# Nanobody variants against a lipocalin-like domain-containing protein

The target is a lipocalin-like domain-containing protein from Chitinophagaceae.

Target sequence: MNKIVGFLLLCCTFFACSKADMGGNMPHFSEGTYSGTFQRQNLTSSAGSAITLNFSAGNWHGSSTINKYPALCEGTYMMTSSTISFVNTCTWAPDFDWSLILEGTYEMTSYGDTIVLSKQQNMNTIDIYKLKRM

Starting nanobody (each chain is numbered sequentially): EVQLVESGGGLVQPGGSLRLSCAASGSLSNFVNMAWYRQAPGKGRELVAGIRKNGILDYADSVKGRFTISRDNAKNTLYLQMNSLRPEDTAVYYCAFSRINLELATLDVYWGQGTLVTVSS

Here is the predicted structure of the unmutated complex.
């Protein structure tokens, strides 16, 4: 069934709140293709991976330059005013760290034309996506 | 700049209790992680307990059931209640607060100077 981003657009049918869904620091998200980086950060530095993510009709797909860092592929997504939640619908072999699969809920914020997605995976590790619309 | 000052360390007998405090120079609301670490003599620094921005608590297996992490946002203070202390809990305890630098998309980590806890009879 097409569970399109339409419900998110329906929440914006109230004319009084047309610019920002809620008040404050709303992300400037629109569907389309984004390029950027992924970094898994801990108390030591880690290398970034260049990535591409496309968002269309409630679906996403993506790729990374470093295999399975992160593990992208494709799926569906849903948003609130401050989060984005991913479902990864691909099948994955158990030969790598599955916490690298893009899945679950990320905090979403904006800085200029950049969207930052972040999720703390465990006590020492936070995953950060830095995305710019292409 | 965020400054973190730990207090509450000291000498305590096995089975005793201590409460550590970590006072921050500014609001706690901007941090994605606030945590206690410890470093025992001759060992590496290890995570003890943490609070994530979304409220999820993390504890090392060695302290579960004995230690409780909490915060007071009005006082900008992170706490570690340590009960049923053991000699192996002897260490310098550090608080660490993490914040995402949105401009650089990097993690800024702020550390306190540490407070010594000695568990000995």
């Amino acid at each position: 069934m097409n569970k399109i981003v339409g419900f998110l657009l329906l929440c914006c049918t109230f004319f009084a709140c047309s610019k920002a869904d809620m008040g404050g620091n709303m992300p400037h998200f629109s569907e389309g293709t984004y390029s950027g980086t992924f970094q898994r950060q801990n108390l030591t530095s880690s290398a970034g991976s260049a990535i591409t993510l496309n968002f269309s009709a409630g679906n996403w797909h993506g790729s990374s330059t470093i295999n399975k860092y992160p593990a992208l592929c494709e799926g569906t997504y849903m948003m609130t005013s401050s989060t984005i939640s991913f479902v990864n619908t691909c099948t994955w072999a158990p030969d790598f760290d599955w916490s690298l699969i893009l899945e679950g809920t990320y905090e979403m914020t904006s800085y200029g034309d950049t969207i930052v997605l972040s999720k703390q995976q465990n006590m020492n590790t936070i995953d950060i996506y830095k995305l710019k619309r292409m | 700049e965020v400054q973190l000052v730990e207090s509450g360390g000291g000498l305590v007998q096995p089975g005793g209790s201590l409460r550590l405090s970590c006072a921050a120079s500014g609001s706690l609301s901007n941090f994605v992680n606030m945590a206690w670490y410890r470093q025992a003599p001759g060992k590496g620094r290890e995570l003890v307990a943490g609070i994530r921005k979304n409220g999820i608590l993390d504890y090392a297996d060695s302290v579960k059931g004995r230690f409780t992490i909490s915060r007071d946002n009005a006082k900008n203070t992170l706490y570690l209640q340590m009960n049923s202390l053991r000699p192996e809990d002897t260490a310098v305890y550090y608080c660490a607060f993490s914040r995402i630098n949105l401009e650089l998309a990097t993690l800024d980590v702020y550390w306190g100077q540490g407070t010594l806890v000695t568990v000995s009879s």

All structures and binding effects described here are computed, and none is measured.

## CDR1 and CDR3 near target Gln120, Ile126 and Gln41

What happens when the starting nanobody's Val32, in CDR1, changes to Ile?

Result: Computed binding goes up, and this variant becomes the template for further substitutions. Val32 rests against target Ile126, whereas Ile32 only grazes Ile126 and Gln120. Nanobody Asn33 trades its packing on Gln120 for a hydrogen bond, and nanobody Arg52 loses its bond to that residue's backbone. These mixed changes do not clearly explain the gain.

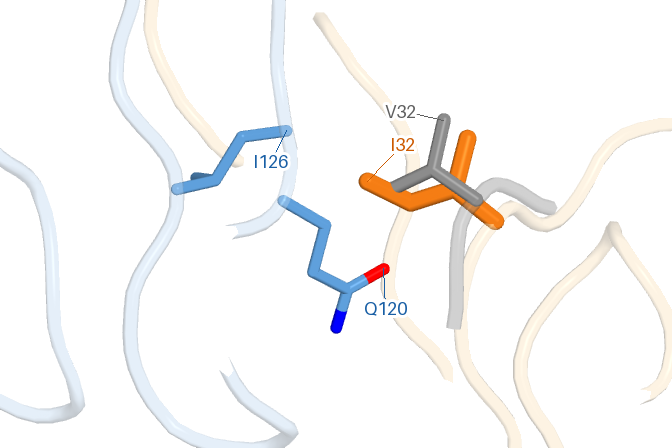
Val32 to Ile beside target Gln120 and Ile126, with the old side chain gray, the new one orange and target residues blue. The close-ups each come from a single predicted structure, whose polar contacts are dashed; a bond that most other predictions lack is treated as absent in the text.

How does the template respond to Ile32 to Tyr together with Leu107 to Phe in CDR3?

Result: The variant underperforms badly in silico and is dropped. Nanobody Leu107 lies against target Gln41 and Ile126, with a backbone hydrogen bond to Gln41, but the variant has no reliable pose. Two rings may crowd the area around Ile126, though neither can be blamed separately.

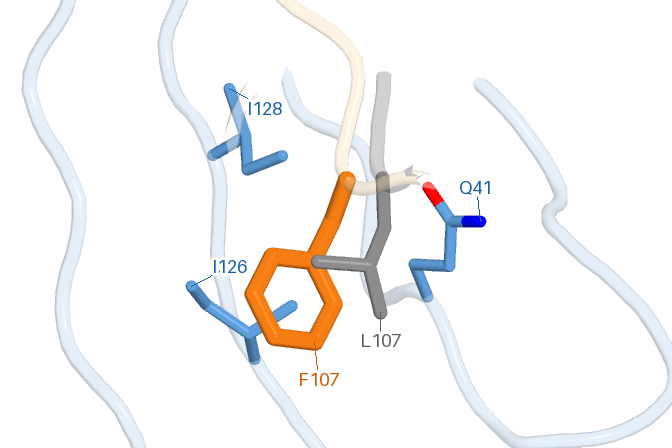
Leu107 to Phe, with target Gln41, Ile126 and Ile128.

What about Leu107 to Ser alone?

Result: Computed binding falls sharply, so Leu107 stays. The model cannot place this variant with confidence. A polar hydroxyl may be a poor replacement for a hydrocarbon side chain next to target Ile126.

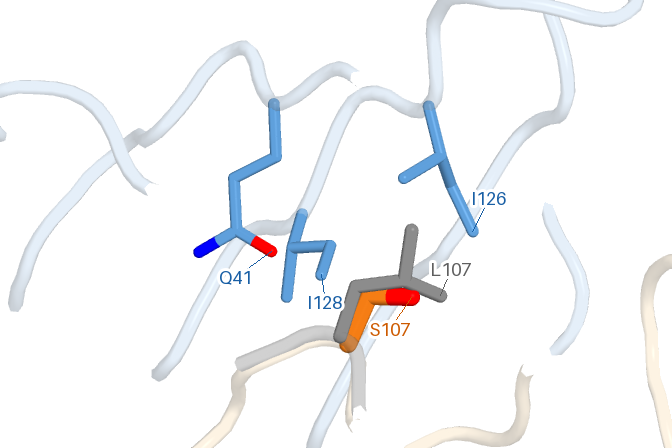
Leu107 to Ser, with target Gln41, Ile126 and Ile128.

What comes of pairing Ile32 to Val with Asn33 to Gln?

Result: Computed binding is about level, and the template is unchanged. Val32 again packs against target Ile126. Like Asn33, Gln33 hydrogen-bonds to target Gln120 and leans on Met123, and it adds a bond to the Met123 backbone. Elsewhere, nanobody Lys53 gains a salt bridge to target Glu107, while framework Tyr37 loses target Leu43 and Asn124. Gains and losses may cancel.

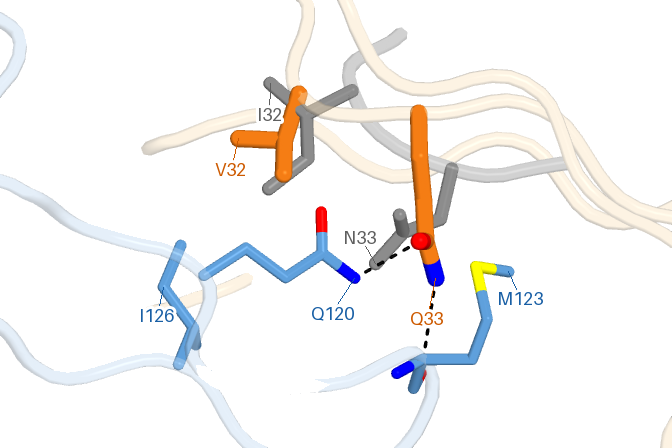
Asn33 to Gln and Ile32 to Val, with target Gln120, Met123 and Ile126.

## Around target Met123 and Tyr111

What does Asp58 to Ser do in CDR2?

Result: It underperforms by a wide margin in silico, and Asp58 is retained. The aspartate packs against target Met123, in a loop, whereas serine yields no dependable pose. The shorter side chain may cover Met123 less well, or the lost charge may matter.

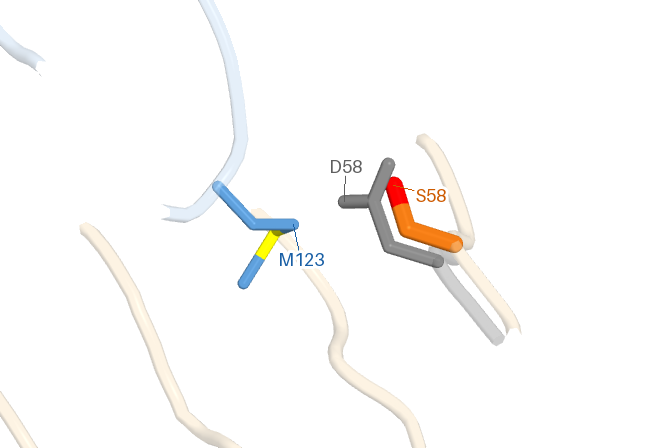
Asp58 to Ser beside target Met123.

How do Met34 to Ser in CDR1 and Leu102 to Ser in CDR3 fare together?

Result: Computed binding drops steeply, the pose becomes uncertain, and both are discarded. Nanobody Met34 only brushes target Met123, but Leu102 covers Thr109, Tyr111 and Val116 on the target's strands. Serine could remove that nonpolar cover or, at position 34, unsettle the nanobody's own fold. The pair cannot separate these possibilities.

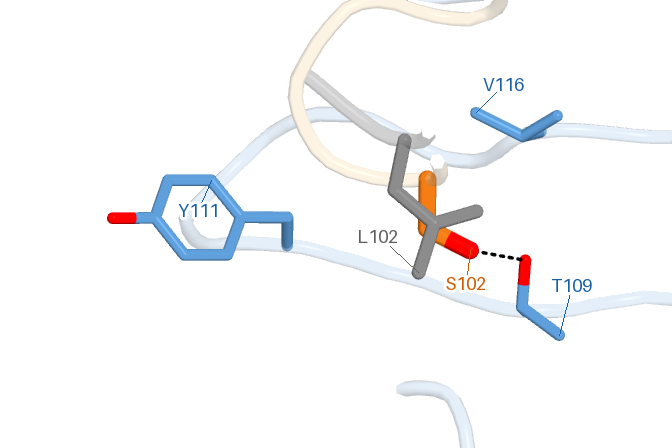
Leu102 to Ser, with target Thr109, Tyr111 and Val116.

## Around target Gln41, Gln120 and Glu107

What follows from Asn33 to Ser combined with Leu107 to Ala?

Result: The pair outperforms the template in silico and is carried forward, alongside Ile32. Ser33 keeps the hydrogen bond to target Gln120 and the contact with Met123. Ala107 keeps the backbone bond to target Gln41 but gives up leucine's packing on Gln41 and Ile126.

Nearby, nanobody Ile32 settles onto Ile126 as Ile100 leaves it. Nanobody Arg52 regains the Gln120 backbone while losing Asn122, and Lys53 forms a salt bridge with target Glu107. Smaller side chains may let the loops seat differently, but neither substitution earns the credit alone.

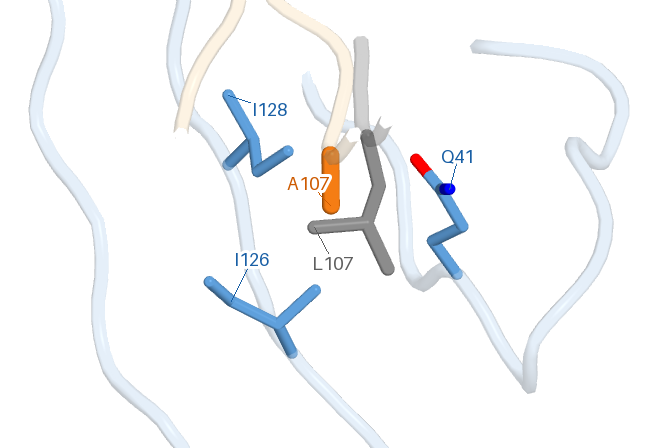
Leu107 to Ala, with target Gln41, Ile126 and Ile128.

How does Ala107 to Ser compare?

Result: Computed binding goes down, and Ala107 remains. The backbone bond to target Gln41 survives, but nanobody Ser33 loses its bond to Gln120 and Lys53 its salt bridge to target Glu107. Serine has now fared worse than both leucine and alanine, suggesting that this position prefers a nonpolar side chain.

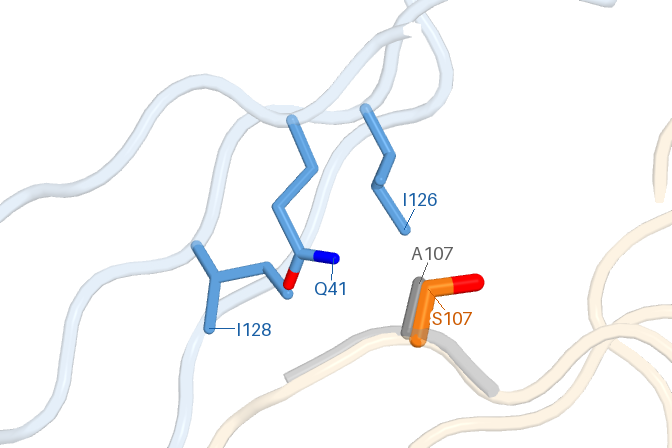
Ala107 to Ser, with target Gln41, Ile126 and Ile128.

What is the effect of Ser33 to Arg?

Result: The variant falls far behind in silico and is set aside. Serine sits against target Met123 while bonding to Gln120, and no trustworthy pose emerges with arginine. A long, charged side chain may not fit where the neutral serine, asparagine and glutamine do.

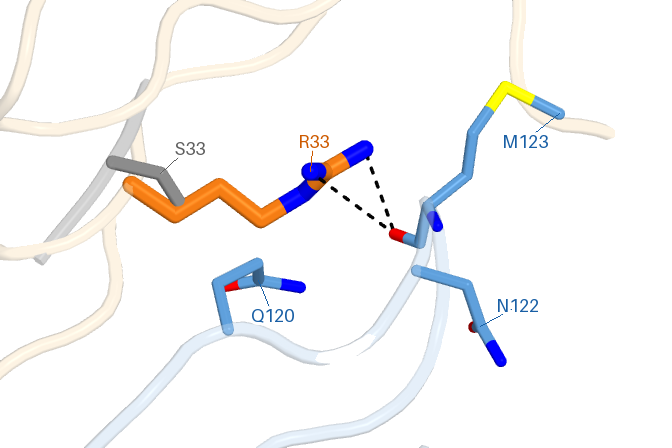
Ser33 to Arg, with target Gln120, Asn122 and Met123.

And Lys53 to Arg, in CDR2?

Result: Computed binding holds roughly steady, so the template keeps Lys53. Lysine packs against target Glu107 and forms a salt bridge with it, while arginine, though also positive, hardly reaches it. That bridge therefore seems to contribute little.

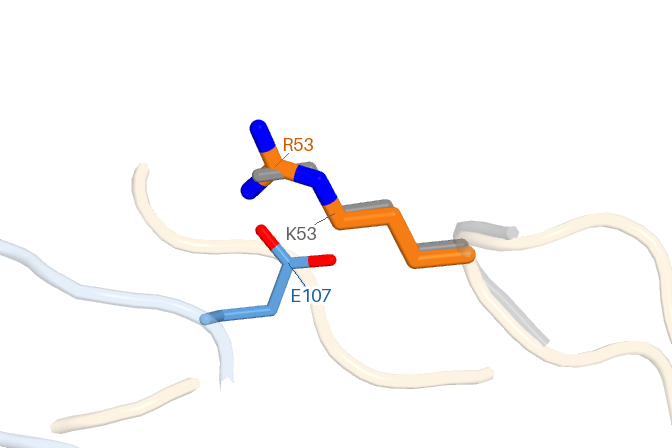
Lys53 to Arg beside target Glu107.

What does Ser33 to Asp bring?

Result: Computed binding is much lower, and Ser33 stays. With no reliable pose, the fate of its contacts with target Gln120 and Met123 is unknown. Aspartate is about the size of the tolerated asparagine, so burying a charge is a likelier problem than bulk.

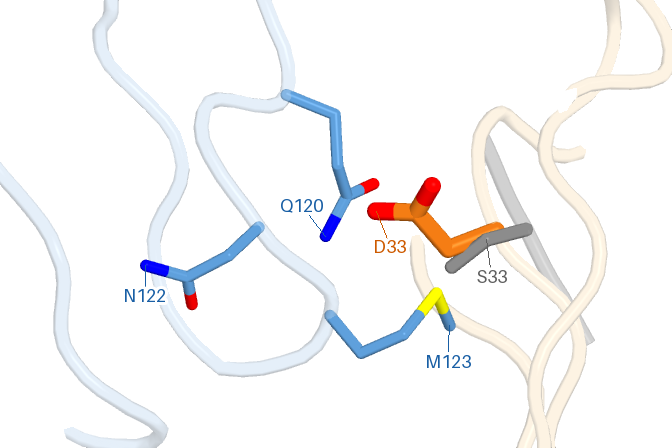
Ser33 to Asp, laid onto the earlier design's pose, with target Gln120, Asn122 and Met123.

## CDR2 and CDR3 at the Met123 loop and the strands

How does Asp58 to Arg work alongside Leu102 to Ile?

Result: Together they underperform heavily in silico, and neither is kept. The variant cannot be positioned confidently. Arginine reverses the charge beside target Met123, and isoleucine moves a branch closer to the backbone where leucine meets the Tyr111 patch. Either could be responsible.

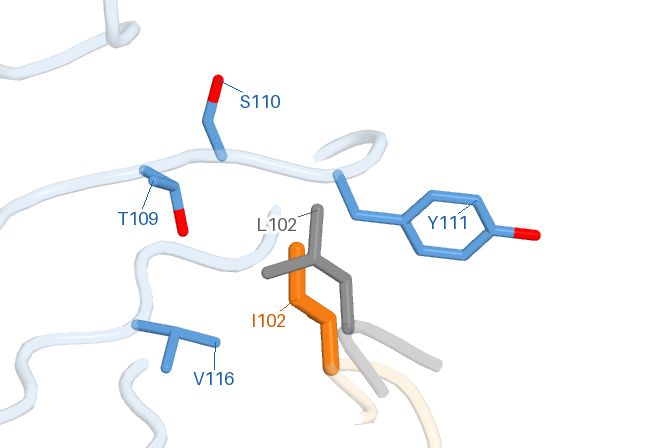
Leu102 to Ile, with target Thr109, Ser110, Tyr111 and Val116.

What happens with Ile100 to Ala in CDR3?

Result: There is a large fall in computed binding, so Ile100 is preserved. In the template it packs against target Ser118 and Ile128, while the alanine variant has no convincing pose. A lone methyl group probably leaves this part of the strand surface uncovered.

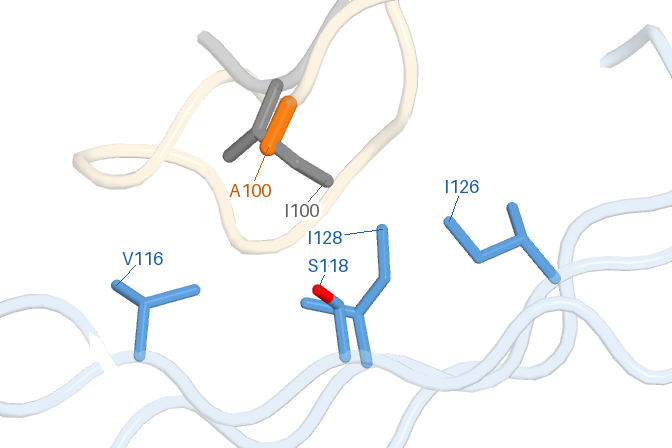
Ile100 to Ala, laid onto the earlier design's pose, with target Val116, Ser118, Ile126 and Ile128.

## CDR1 against target Gln120 and Ile126

What does Ile32 to Tyr do on its own?

Result: Computed binding goes up, and Tyr32 joins Ser33 and Ala107 in the template. Tyrosine meets the same target residues as isoleucine, Gln120 and Ile126, while nanobody Ser33 loses Met123 and Arg52 loses its bond to the Gln120 backbone. The contacts do not explain the gain, although a flat ring may fit this surface better. The earlier setback with Tyr32 thus probably reflects Phe107 or the different template.

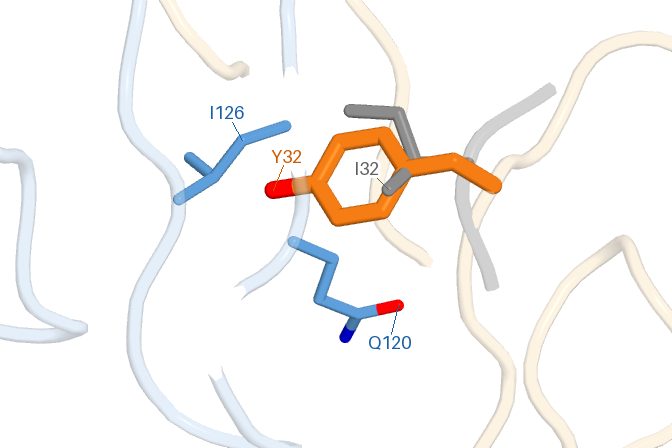
Ile32 to Tyr, with target Gln120 and Ile126.

Where does Tyr32 to Leu lead?

Result: Leucine underperforms tyrosine greatly in silico and is not adopted. It still packs against target Gln120 and Ile126. Nanobody Ser33 recovers Met123, and Tyr37 leaves target Leu43 while gaining a bond to the Met123 backbone. So large a drop is not obvious from these contacts, but hydrophobicity alone appears insufficient at position 32.

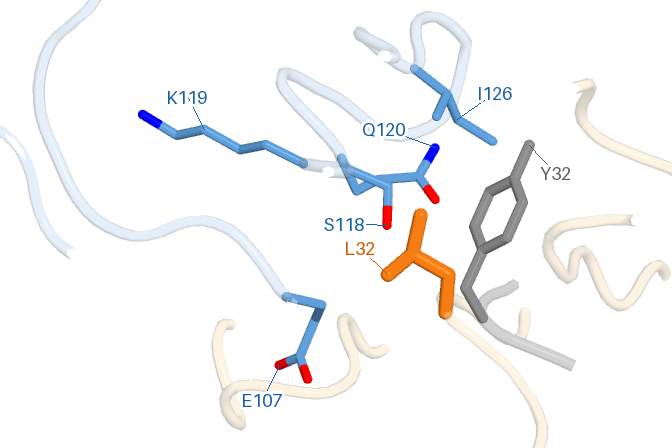
Tyr32 to Leu, with target residues including Gln120 and Ile126.

And Tyr32 to Arg?

Result: Computed binding goes down, leaving Tyr32 in place. Arginine keeps target Ile126 and forms a salt bridge with target Glu107, and nanobody Ser33 touches Met123 again. However, position 32 no longer packs on Gln120, and the new charge pair apparently does not make up for the ring.

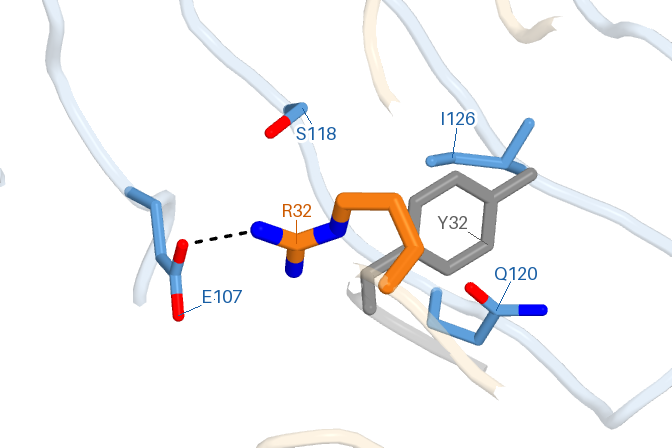
Tyr32 to Arg, with target Glu107, Ser118, Gln120 and Ile126.

How does Ser33 to Ile fare?

Result: The variant does far worse in silico, with no credible pose, and Ser33 is kept. Isoleucine's side chain cannot make serine's hydrogen bond to target Gln120, and its branching may also crowd the site.

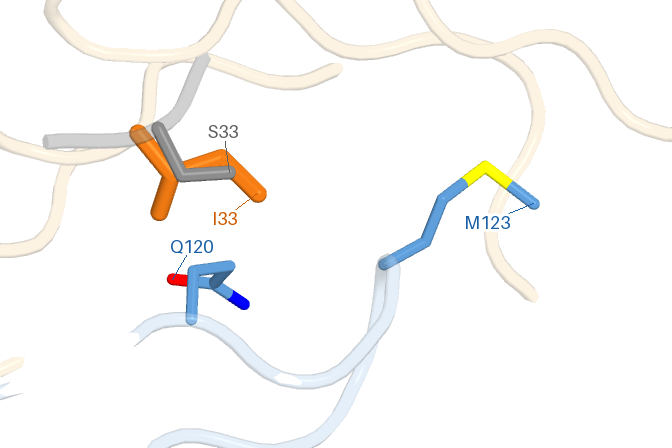
Ser33 to Ile, with target Gln120 and Met123.

## Target Met123 and the Tyr111 patch

What is the outcome of Ala35 to Arg in CDR1 with Leu102 to Ile?

Result: Computed binding declines steeply, and the template stands. Nanobody Ala35 scarcely touches target Met123, whereas Arg35 packs against it. Ile102 retains target Tyr111 but contacts Thr109 in place of Val116, and the whole pose shifts. Arginine's bulk may displace the nanobody, though the two effects are not separable.

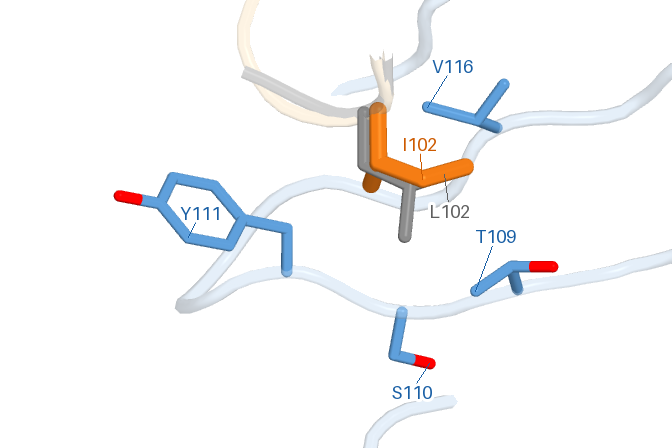
Leu102 to Ile, with target Thr109, Ser110, Tyr111 and Val116.

## What the target wants from a binder

The best design overall carries Val32 to Tyr, Asn33 to Ser and Leu107 to Ala. It far outperforms the starting nanobody in silico, and its modelled interface is confident.

Final sequence: EVQLVESGGGLVQPGGSLRLSCAASGSLSNFYSMAWYRQAPGKGRELVAGIRKNGILDYADSVKGRFTISRDNAKNTLYLQMNSLRPEDTAVYYCAFSRINLELATADVYWGQGTLVTVSS

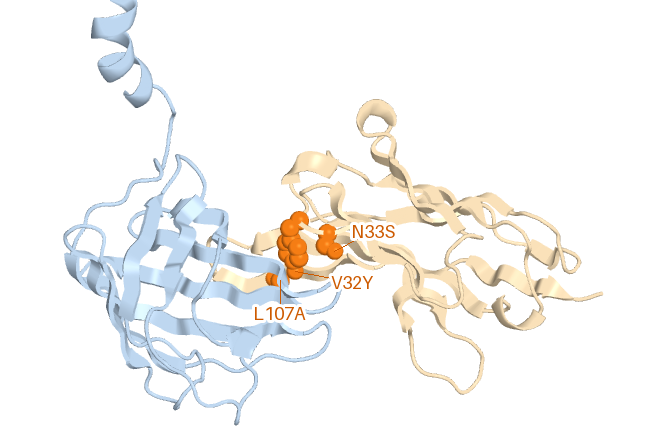
The final complex, with the target pale blue, the nanobody pale orange and the side chains that differ from the start as orange spheres.

In CDR1, the predictions favor tyrosine at position 32, lying against target Gln120 and Ile126, and a neutral polar side chain such as serine at 33 to hydrogen-bond with Gln120.

In CDR3, they favor hydrophobic bulk at 100, where isoleucine covers target Ser118 and Ile128. They also support keeping Leu102 against target Tyr111 and Val116, although it is only ever replaced as part of a pair. Nanobody position 107 bonds to target Gln41 through its backbone and does best as alanine, accompanied by Ser33.

At target Met123, the predictions favor keeping nanobody Asp58. Framework Leu47 also packs there, while Tyr37 meets target Leu43 and Asn124. Nanobody Arg52, Glu103, Ala105 and Val109 complete the interface, but like Leu47 and Tyr37 they are never varied.

The models argue against arginine, aspartate or isoleucine at nanobody position 33, leucine or arginine in place of Tyr32, serine at 58 or 107, and alanine at 100. Salt bridges to target Glu107 show no clear benefit in themselves, so the predictions favor a good fit on the strands and at Gln120 over added charge.